An arginine near the end of a helix stands out on this site, offering a positive charge beside a stretch of mostly hydrophobic surface. It belongs to the target, a BetR domain-containing protein from Propionicimonas paludicola.

Target sequence: MCAMRTNPTATTQRTAAHVRGLIASRNLSRAEVAAAIGMSEAAFGRRVRGQIPFNVDEVEKLAILFGVPASRFLEEVA

The binder is a nanobody, which starts as: QVQLAETGGGLVQPGGARTLSCAASESISSFPLIGWYRQAPGKPRELVAEINRRGGTNYGDSLKGRFTISRDNAANTVNLQMNNLAPEDTALYYCNAVGIRGGVLGSYWGQGTQVTVSS

Modelled complex:
């Protein structure tokens, strides 16, 4: 299966899954995370559900908030 | 400029207790996350405890049940009660706050306070 199979959609879903996992593990709400990175709840909701990808700047803000390297959000979910 | 100052460190015997305090130059309720990390020499820094704006708490996986974080809005401090201390708890303990300042999301750290549990 080539590039059309998974690349943009799979990465978008993988990043969203990592963000959802970090929110849950830190006992935070989506509203709190959205506010902390300066994003509306609606915009954050679309990204965390995997409907729209997080851009690079947004990933960097999430990395700062959660205290993890930005590369964490691109890793395979084991 | 956000300034965080830790107090309460020192030498403690195994099984002992200690309370760390973090004073902030700004209102601690303004930070979406504020809490404590620790780092032993040669080891990565790890989350100990944190408290969010709503008062929800989160603890490092191995520390739950022995450590309690609380916020004292009147004193403008975030406190870490540590019980049943063991030599493996020996570390430099840092206060950390995350928040937007001047439109930019930042992570702010204190200079740390040493807790040493004698063996």
């Amino acid at each position: 299966m080539c590039a059309m199979r998974t690349n943009p959609t799979a990465t978008t879903q993988r990043t969203a899954a990592h963000v959802r996992g970090l929110i849950a593990s830190r006992n935070l709400s989506r509203a709190e995370v959205a506010a902390a990175i300066g994003m509306s709840e609606a915009a954050f909701g679309r990204r965390v559900r995997g409907q729209i990808p997080f851009n690079v700047d947004e990933v960097e803000k999430l990395a700062i908030l959660f205290g993890v390297p930005a590369s964490r959000f691109l890793e395979e979910v084991a | 400029q956000v300034q965080l100052a830790e107090t309460g460190g020192g030498l403690v015997q195994p099984g002992g207790a200690r309370t760390l305090s973090c004073a902030a130059s700004e209102s601690i309720s303004s930070f979406p996350l504020i809490g404590w990390y620790r780092q032993a020499p040669g080891k990565p820094r790890e989350l100990v405890a944190e408290i969010n704006r709503r008062g929800g708490t989160n603890y490092g996986d191995s520390l739950k049940g022995r450590f309690t974080i609380s916020r004292d809005n009147a004193a403008n401090t975030v406190n870490l009660q540590m019980n049943n201390l063991a030599p493996e708890d020996t570390a430099l303990y840092y206060c950390n706050a995350v928040g937007i300042r001047g439109g930019v999301l930042g992570s702010y750290w204190g200079q740390g306070t040493q807790v040493t549990v004698s063996s």

All structures and changes in binding here come from prediction, not measurement. Numbering runs sequentially along each chain rather than by an antibody scheme. Mutations are always in the binder, and each variant is compared with its parent, the best design so far.

At the start, the binder's CDR2 loop meets the target's R26, N27 and E32. CDR1 rests on target L28 and A36, while CDR3 covers A36, K61, I64 and L65.

## Larger side chains in CDR3

What does V98F/L105R/G106F do? It is predicted to be harmful. In the parent, V98 lies against target L65, L105 against K61, I64 and L65, and G106 grazes I64. The variant cannot be placed reliably, so crowding and repulsion from K61 are only possible explanations.

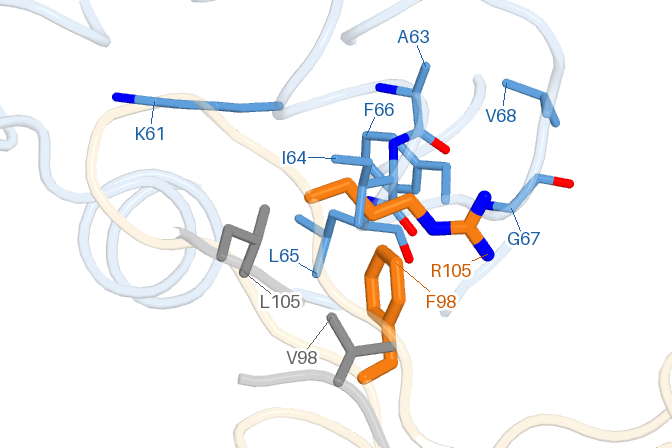
L105R and V98F are laid onto the parent's pose near target K61, I64 and L65, with old side chains gray, new ones orange and target residues blue. Throughout, dashed lines are the polar contacts of just the one model drawn; the discussion ignores those that don't recur across predictions.

## Across three loops

How does L33A/R54P/I100Y/S107G fare? Binding is predicted to diminish, and the pose becomes uncertain. The mutations shorten the side chain on target L28, remove the charge paired with target E32 and enlarge the residue on A36. None can be blamed individually.

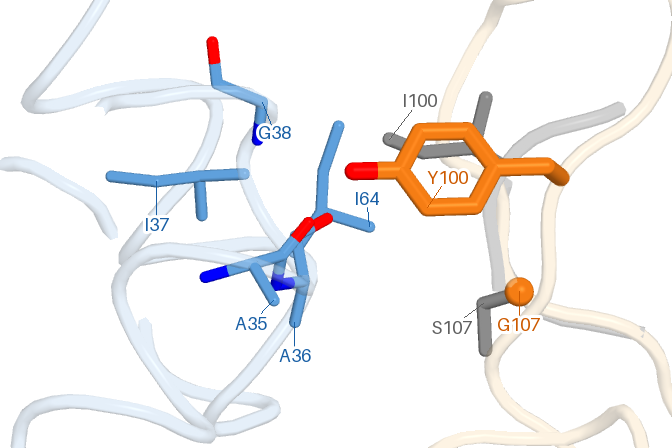
I100Y and S107G are overlaid on the parent's pose near target A36 and I64.

## Leucine, valine and proline

Does N52L/I100V/S107P help or hurt? It is predicted to be harmful, with no dependable pose. The parent's N52 hydrogen-bonds to the backbone of target N27, which a leucine side chain cannot do, though the mutations beside target A36 and I64 may also matter.

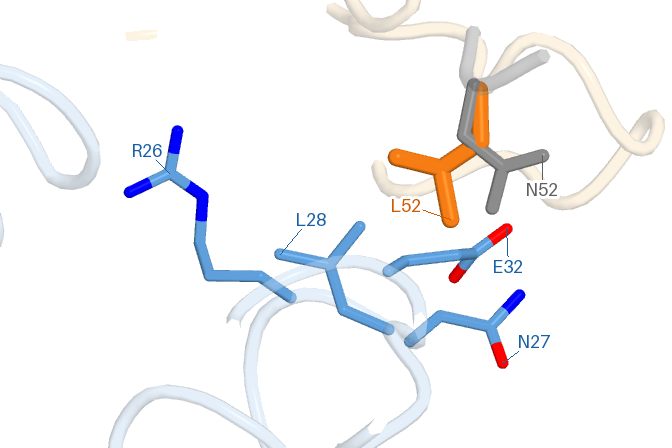
N52L is drawn on the parent's pose beside target N27 and L28.

## A less polar CDR2

What about N52V/R54Y/T57L/G106Y? This set is predicted to diminish binding. It replaces both residues that hydrogen-bond to target N27, N52 and T57, along with the arginine paired with target E32. The model settles on no clear arrangement, so the new contacts are unknown.

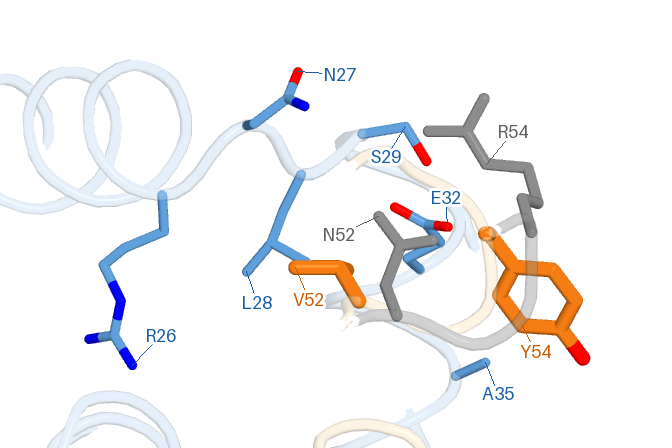
R54Y and N52V appear on the parent's pose near target N27 and E32.

## A shorter acid

Does E50D alone matter? It is predicted to be harmless but no improvement, so the parent stays. Aspartate keeps the salt bridge to target R26 while giving up glutamate's packing against it, suggesting that charge matters more than length here.

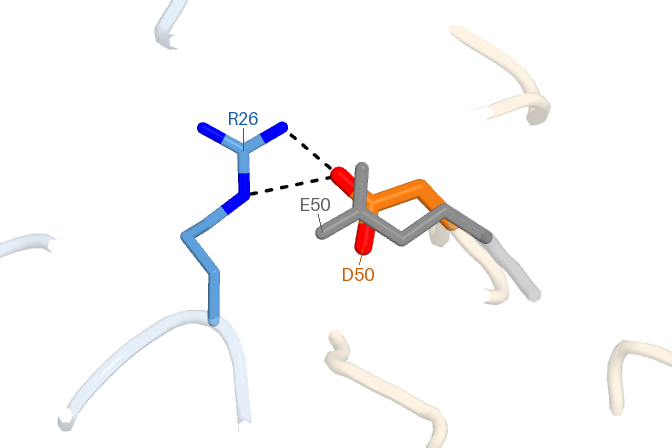
E50D is shown with target R26.

## Moving charges around

Where does P32E/R54L/T57S/L105M lead? Predicted binding diminishes, and no trustworthy pose emerges. An acid replaces the proline on target A36, and leucine cannot keep the salt bridge to target E32. Either could be costly, and the milder mutations cannot be judged separately.

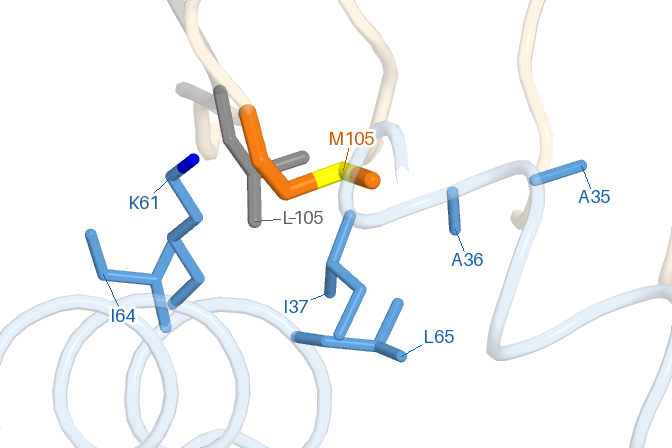
L105M is laid onto the parent's pose near target K61, I64 and L65.

## A charge reversal

What follows from R54D/G56S/V98P/G106M? The combination is predicted to be harmful. Aspartate might repel target E32, the arginine's former partner, and proline might distort the backbone facing target L65. Without a reliable pose, both remain guesses.

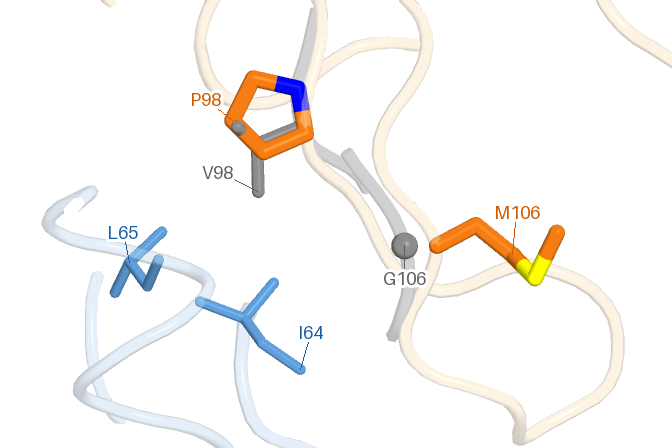
V98P and G106M are overlaid on the parent's pose beside target I64 and L65.

## An aromatic ring in CDR1

How does P32Y fare? It is predicted to boost binding, and this variant becomes the parent. Tyrosine rests on target A36 just as proline did, so the contacts alone do not explain the gain. A broad ring may cover the small alanine more fully.

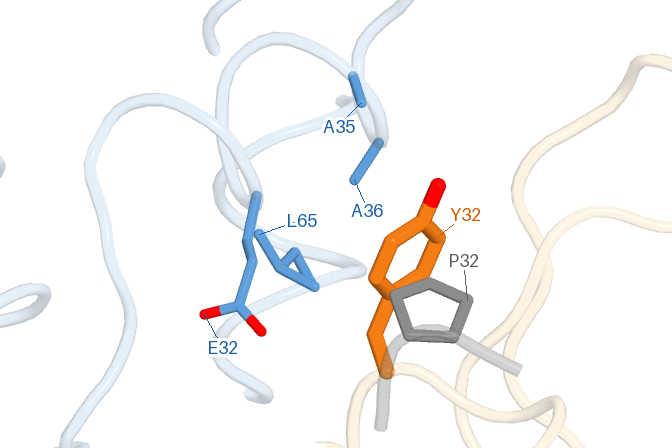
P32Y is shown near target A35, A36 and L65.

## Two acids and a ring

What does N52D/N58E/G106Y do to this new parent? It is predicted to be very harmful, leaving the pose unresolved. An acid at binder position 58 looks reasonable beside target R26. Aspartate at 52, however, lacks the amide that can donate a hydrogen bond to target N27, which may contribute.

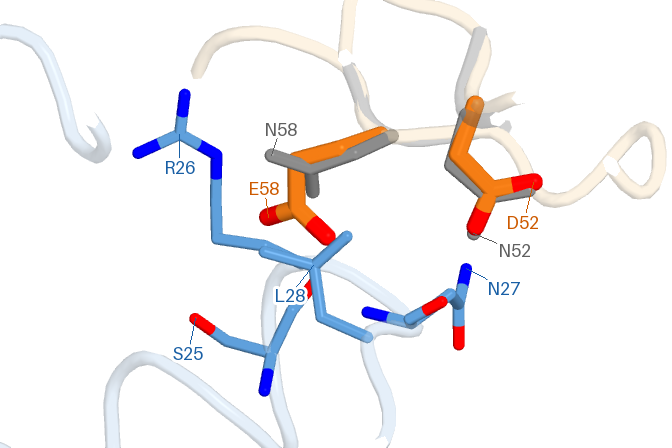
N58E and N52D are drawn on the parent's pose near target R26 and N27.

## Glycine, proline and tyrosine

And Y32G/L33P/L105Y? Binding is predicted to diminish sharply. The ring on target A36 disappears, and the leucines on target L28 and on K61 and I64 are replaced. Several packing surfaces may suffer together, but there is no credible pose to inspect.

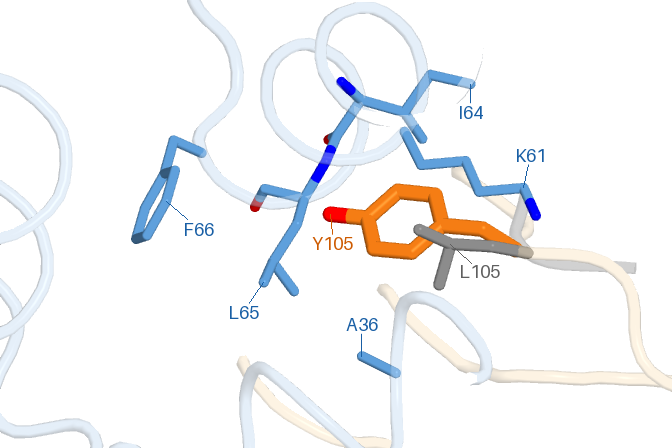
L105Y appears on the parent's pose beside target K61, I64 and L65.

## Redistributing CDR2 charge

Is E50D/R53N/N58E a gain or a loss? It is predicted to be harmful. Both D50 and E58 form salt bridges with target R26, binder Y32 gains contact with L65, and N53 grazes target E32 as arginine did. These contacts do not explain the loss, but they show that an extra salt bridge guarantees nothing.

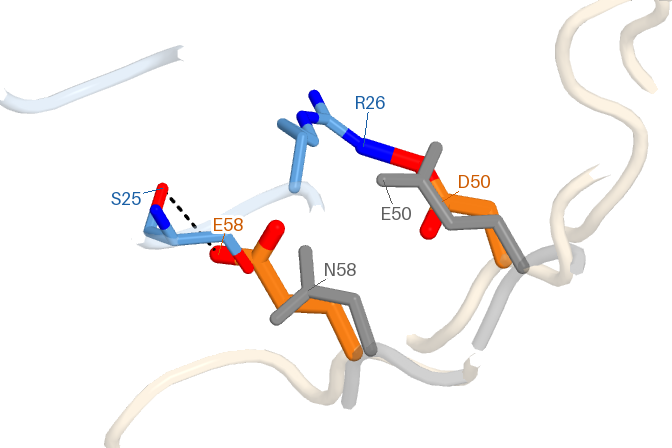
N58E and E50D are shown with target S25 and R26.

## A branched side chain

What comes of S107I alone? It is predicted to diminish binding. Serine only brushes target I64, and isoleucine only brushes I64 and G67. The added hydrophobic bulk may find nowhere to bury itself.

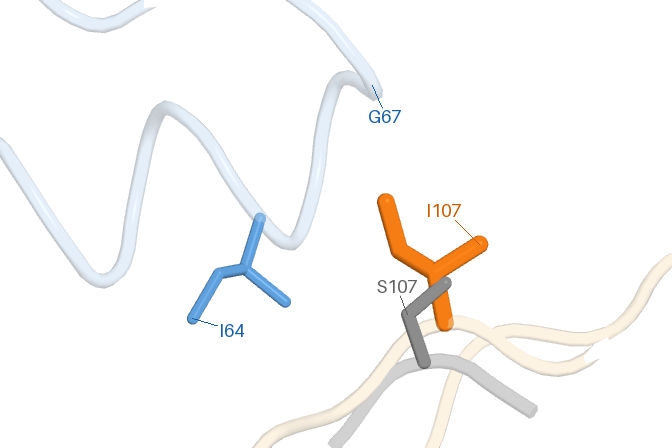
S107I is shown beside target I64 and G67.

## Three neutral replacements

How about L33M/E50T/N58I? The prediction is that it is harmful. Binder residue 33 shifts from target L28 to R26, I58 stays against R26, and T50 makes no lasting contact. New contacts elsewhere, including a hydrogen bond from binder N52 to the R26 backbone, may fail to repay the lost salt bridge.

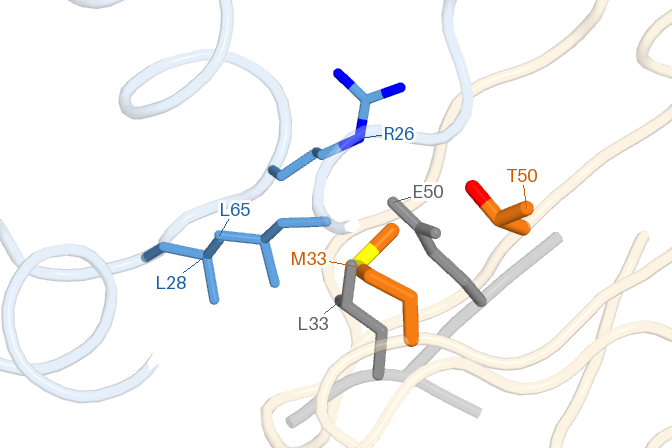
L33M and E50T are shown with target R26, L28 and L65.

## An aromatic ring in CDR2

What does N52Y do by itself? It is predicted to diminish binding greatly, and the binder no longer finds a convincing pose. Here one mutation is responsible. The likely reading is that a small amide suits the backbone of target N27, whereas a bulky ring cannot reproduce that hydrogen bond.

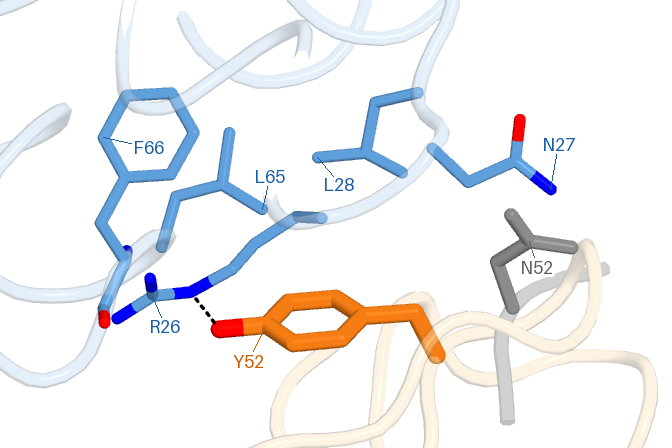
N52Y is laid onto the parent's pose near target R26, N27 and L28.

## Three smaller residues

Does I28V/R101P/S107A make a difference? It is predicted to be harmless, with no real gain, and is not kept. Binder positions 28 and 101 have no stable target contact before or after, and alanine skims target I64 as serine did.

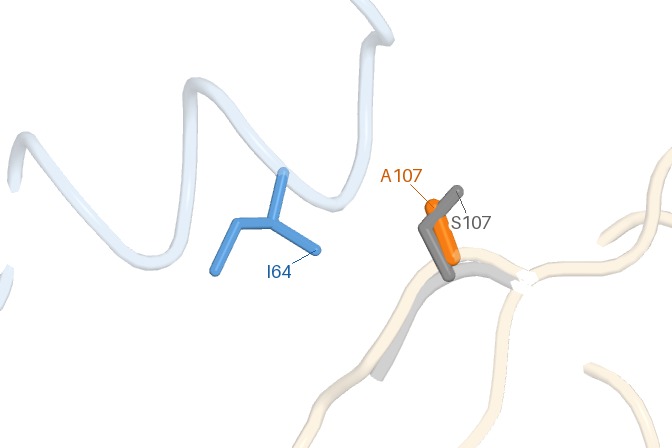
S107A is shown next to target I64.

## One mutation in each loop

What happens with Y32F/R54P/I100T? It is predicted to be helpful, and all three mutations carry forward. F32 spreads over target A35 as well as A36, while T100 hardly reaches A36. P54 lies against target E32 without the old salt bridge, and binder N52 takes over from L33 against target L28.

R54P also appeared in an earlier losing set, so a group's outcome is a poor verdict on any one member.

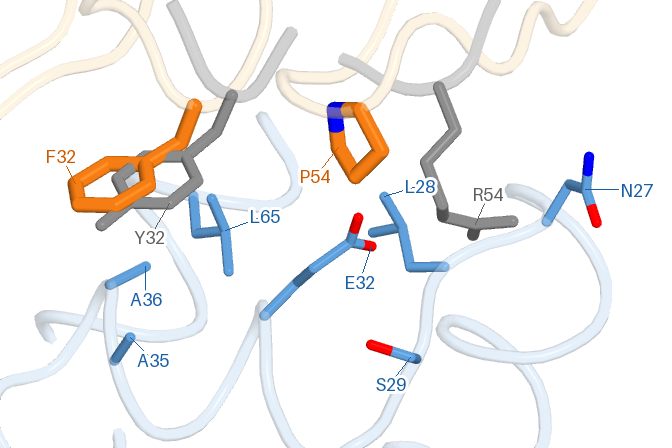
Y32F and R54P are shown with target L28, E32, A35 and A36.

## Familiar mutations recombined

How does I28V/F32Y/R101P/G106M compare? It is predicted to boost binding and becomes the parent. Y32 keeps the ring's packing and adds a hydrogen bond to the backbone of target A35. Binder R53 now presses against target E32 and forms a salt bridge with it.

These bonds plausibly explain the gain, since V28 and P101 make no steady contact and M106 only grazes target I64, but no mutation is isolated.

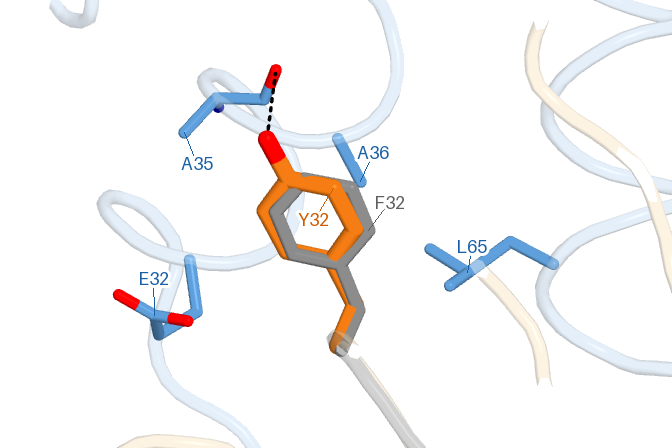
F32Y is shown near target E32, A35 and A36.

## Polar replacements

What is the effect of L33Q/E50H/N58D/L105Y? It is predicted to be severely harmful, with no reliable placement. The parent's L33 rests on target L65, L105 on K61 and I64, and E50 and N58 on R26. Disturbing hydrophobic packing and a charge pair together may be too much.

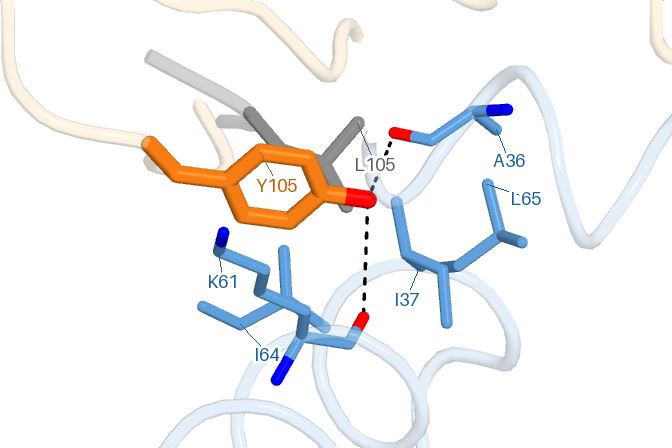
L105Y is overlaid on the parent's pose near target K61, I64 and L65.

## Hydroxyls and a lysine

Where does N52T/P54K/N58Y/M106S land? It is predicted to diminish binding. T52 stays on target L28 but trades the N27 hydrogen bond for one to target E32, which K54 also touches. Y58 covers target S25 and R26, and binder L47 joins in on R26. Meanwhile binder Y32 loses its hydrogen bond and R53 its salt bridge, losses that may outweigh the added packing.

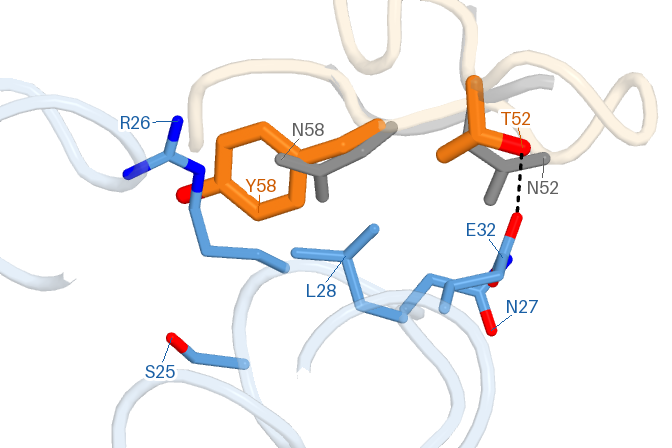
N52T and N58Y are shown with target S25, R26, N27, L28 and E32.

## What this target wants

The best design is the starting nanobody with I28V/P32Y/R54P/I100T/R101P/G106M. It is predicted to bind far better than the start, and its interface is modelled with confidence.

Its sequence is: QVQLAETGGGLVQPGGARTLSCAASESVSSFYLIGWYRQAPGKPRELVAEINRPGGTNYGDSLKGRFTISRDNAANTVNLQMNNLAPEDTALYYCNAVGTPGGVLMSYWGQGTQVTVSS

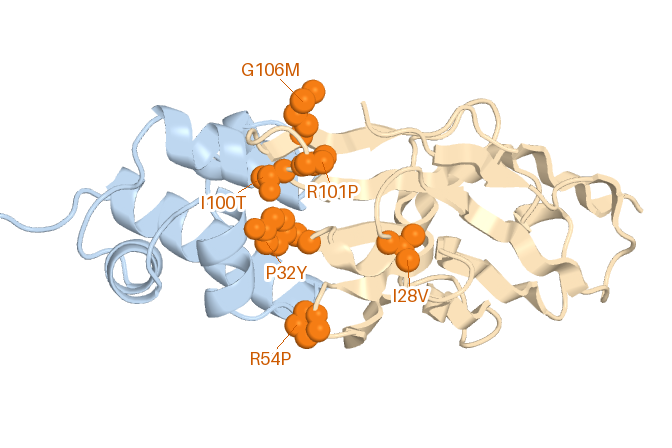
The whole final complex shows the target in pale blue and the binder in pale orange, with side chains that differ from the start as orange spheres.

The predictions favor an aromatic ring at binder position 32 over target A35 and A36, with tyrosine also able to bond to the backbone. They favor asparagine at 52 for the backbone of target N27, and an acid at 50 for target R26, with N58 alongside. In the best design, target E32 pairs with binder R53 while P54 rests against it. Binder L33, V98 and L105 supply aliphatic packing on target K61, I64 and L65, although none was mutated alone.

The predictions argue most clearly against replacing binder N52, since every variant that does so loses ground. They also disfavor isoleucine at 107 and, less directly, sets that remove the acid at 50 or replace the aliphatic residues at 33, 98 and 105. Extra contacts appear to be a poor trade when they cost an existing backbone hydrogen bond.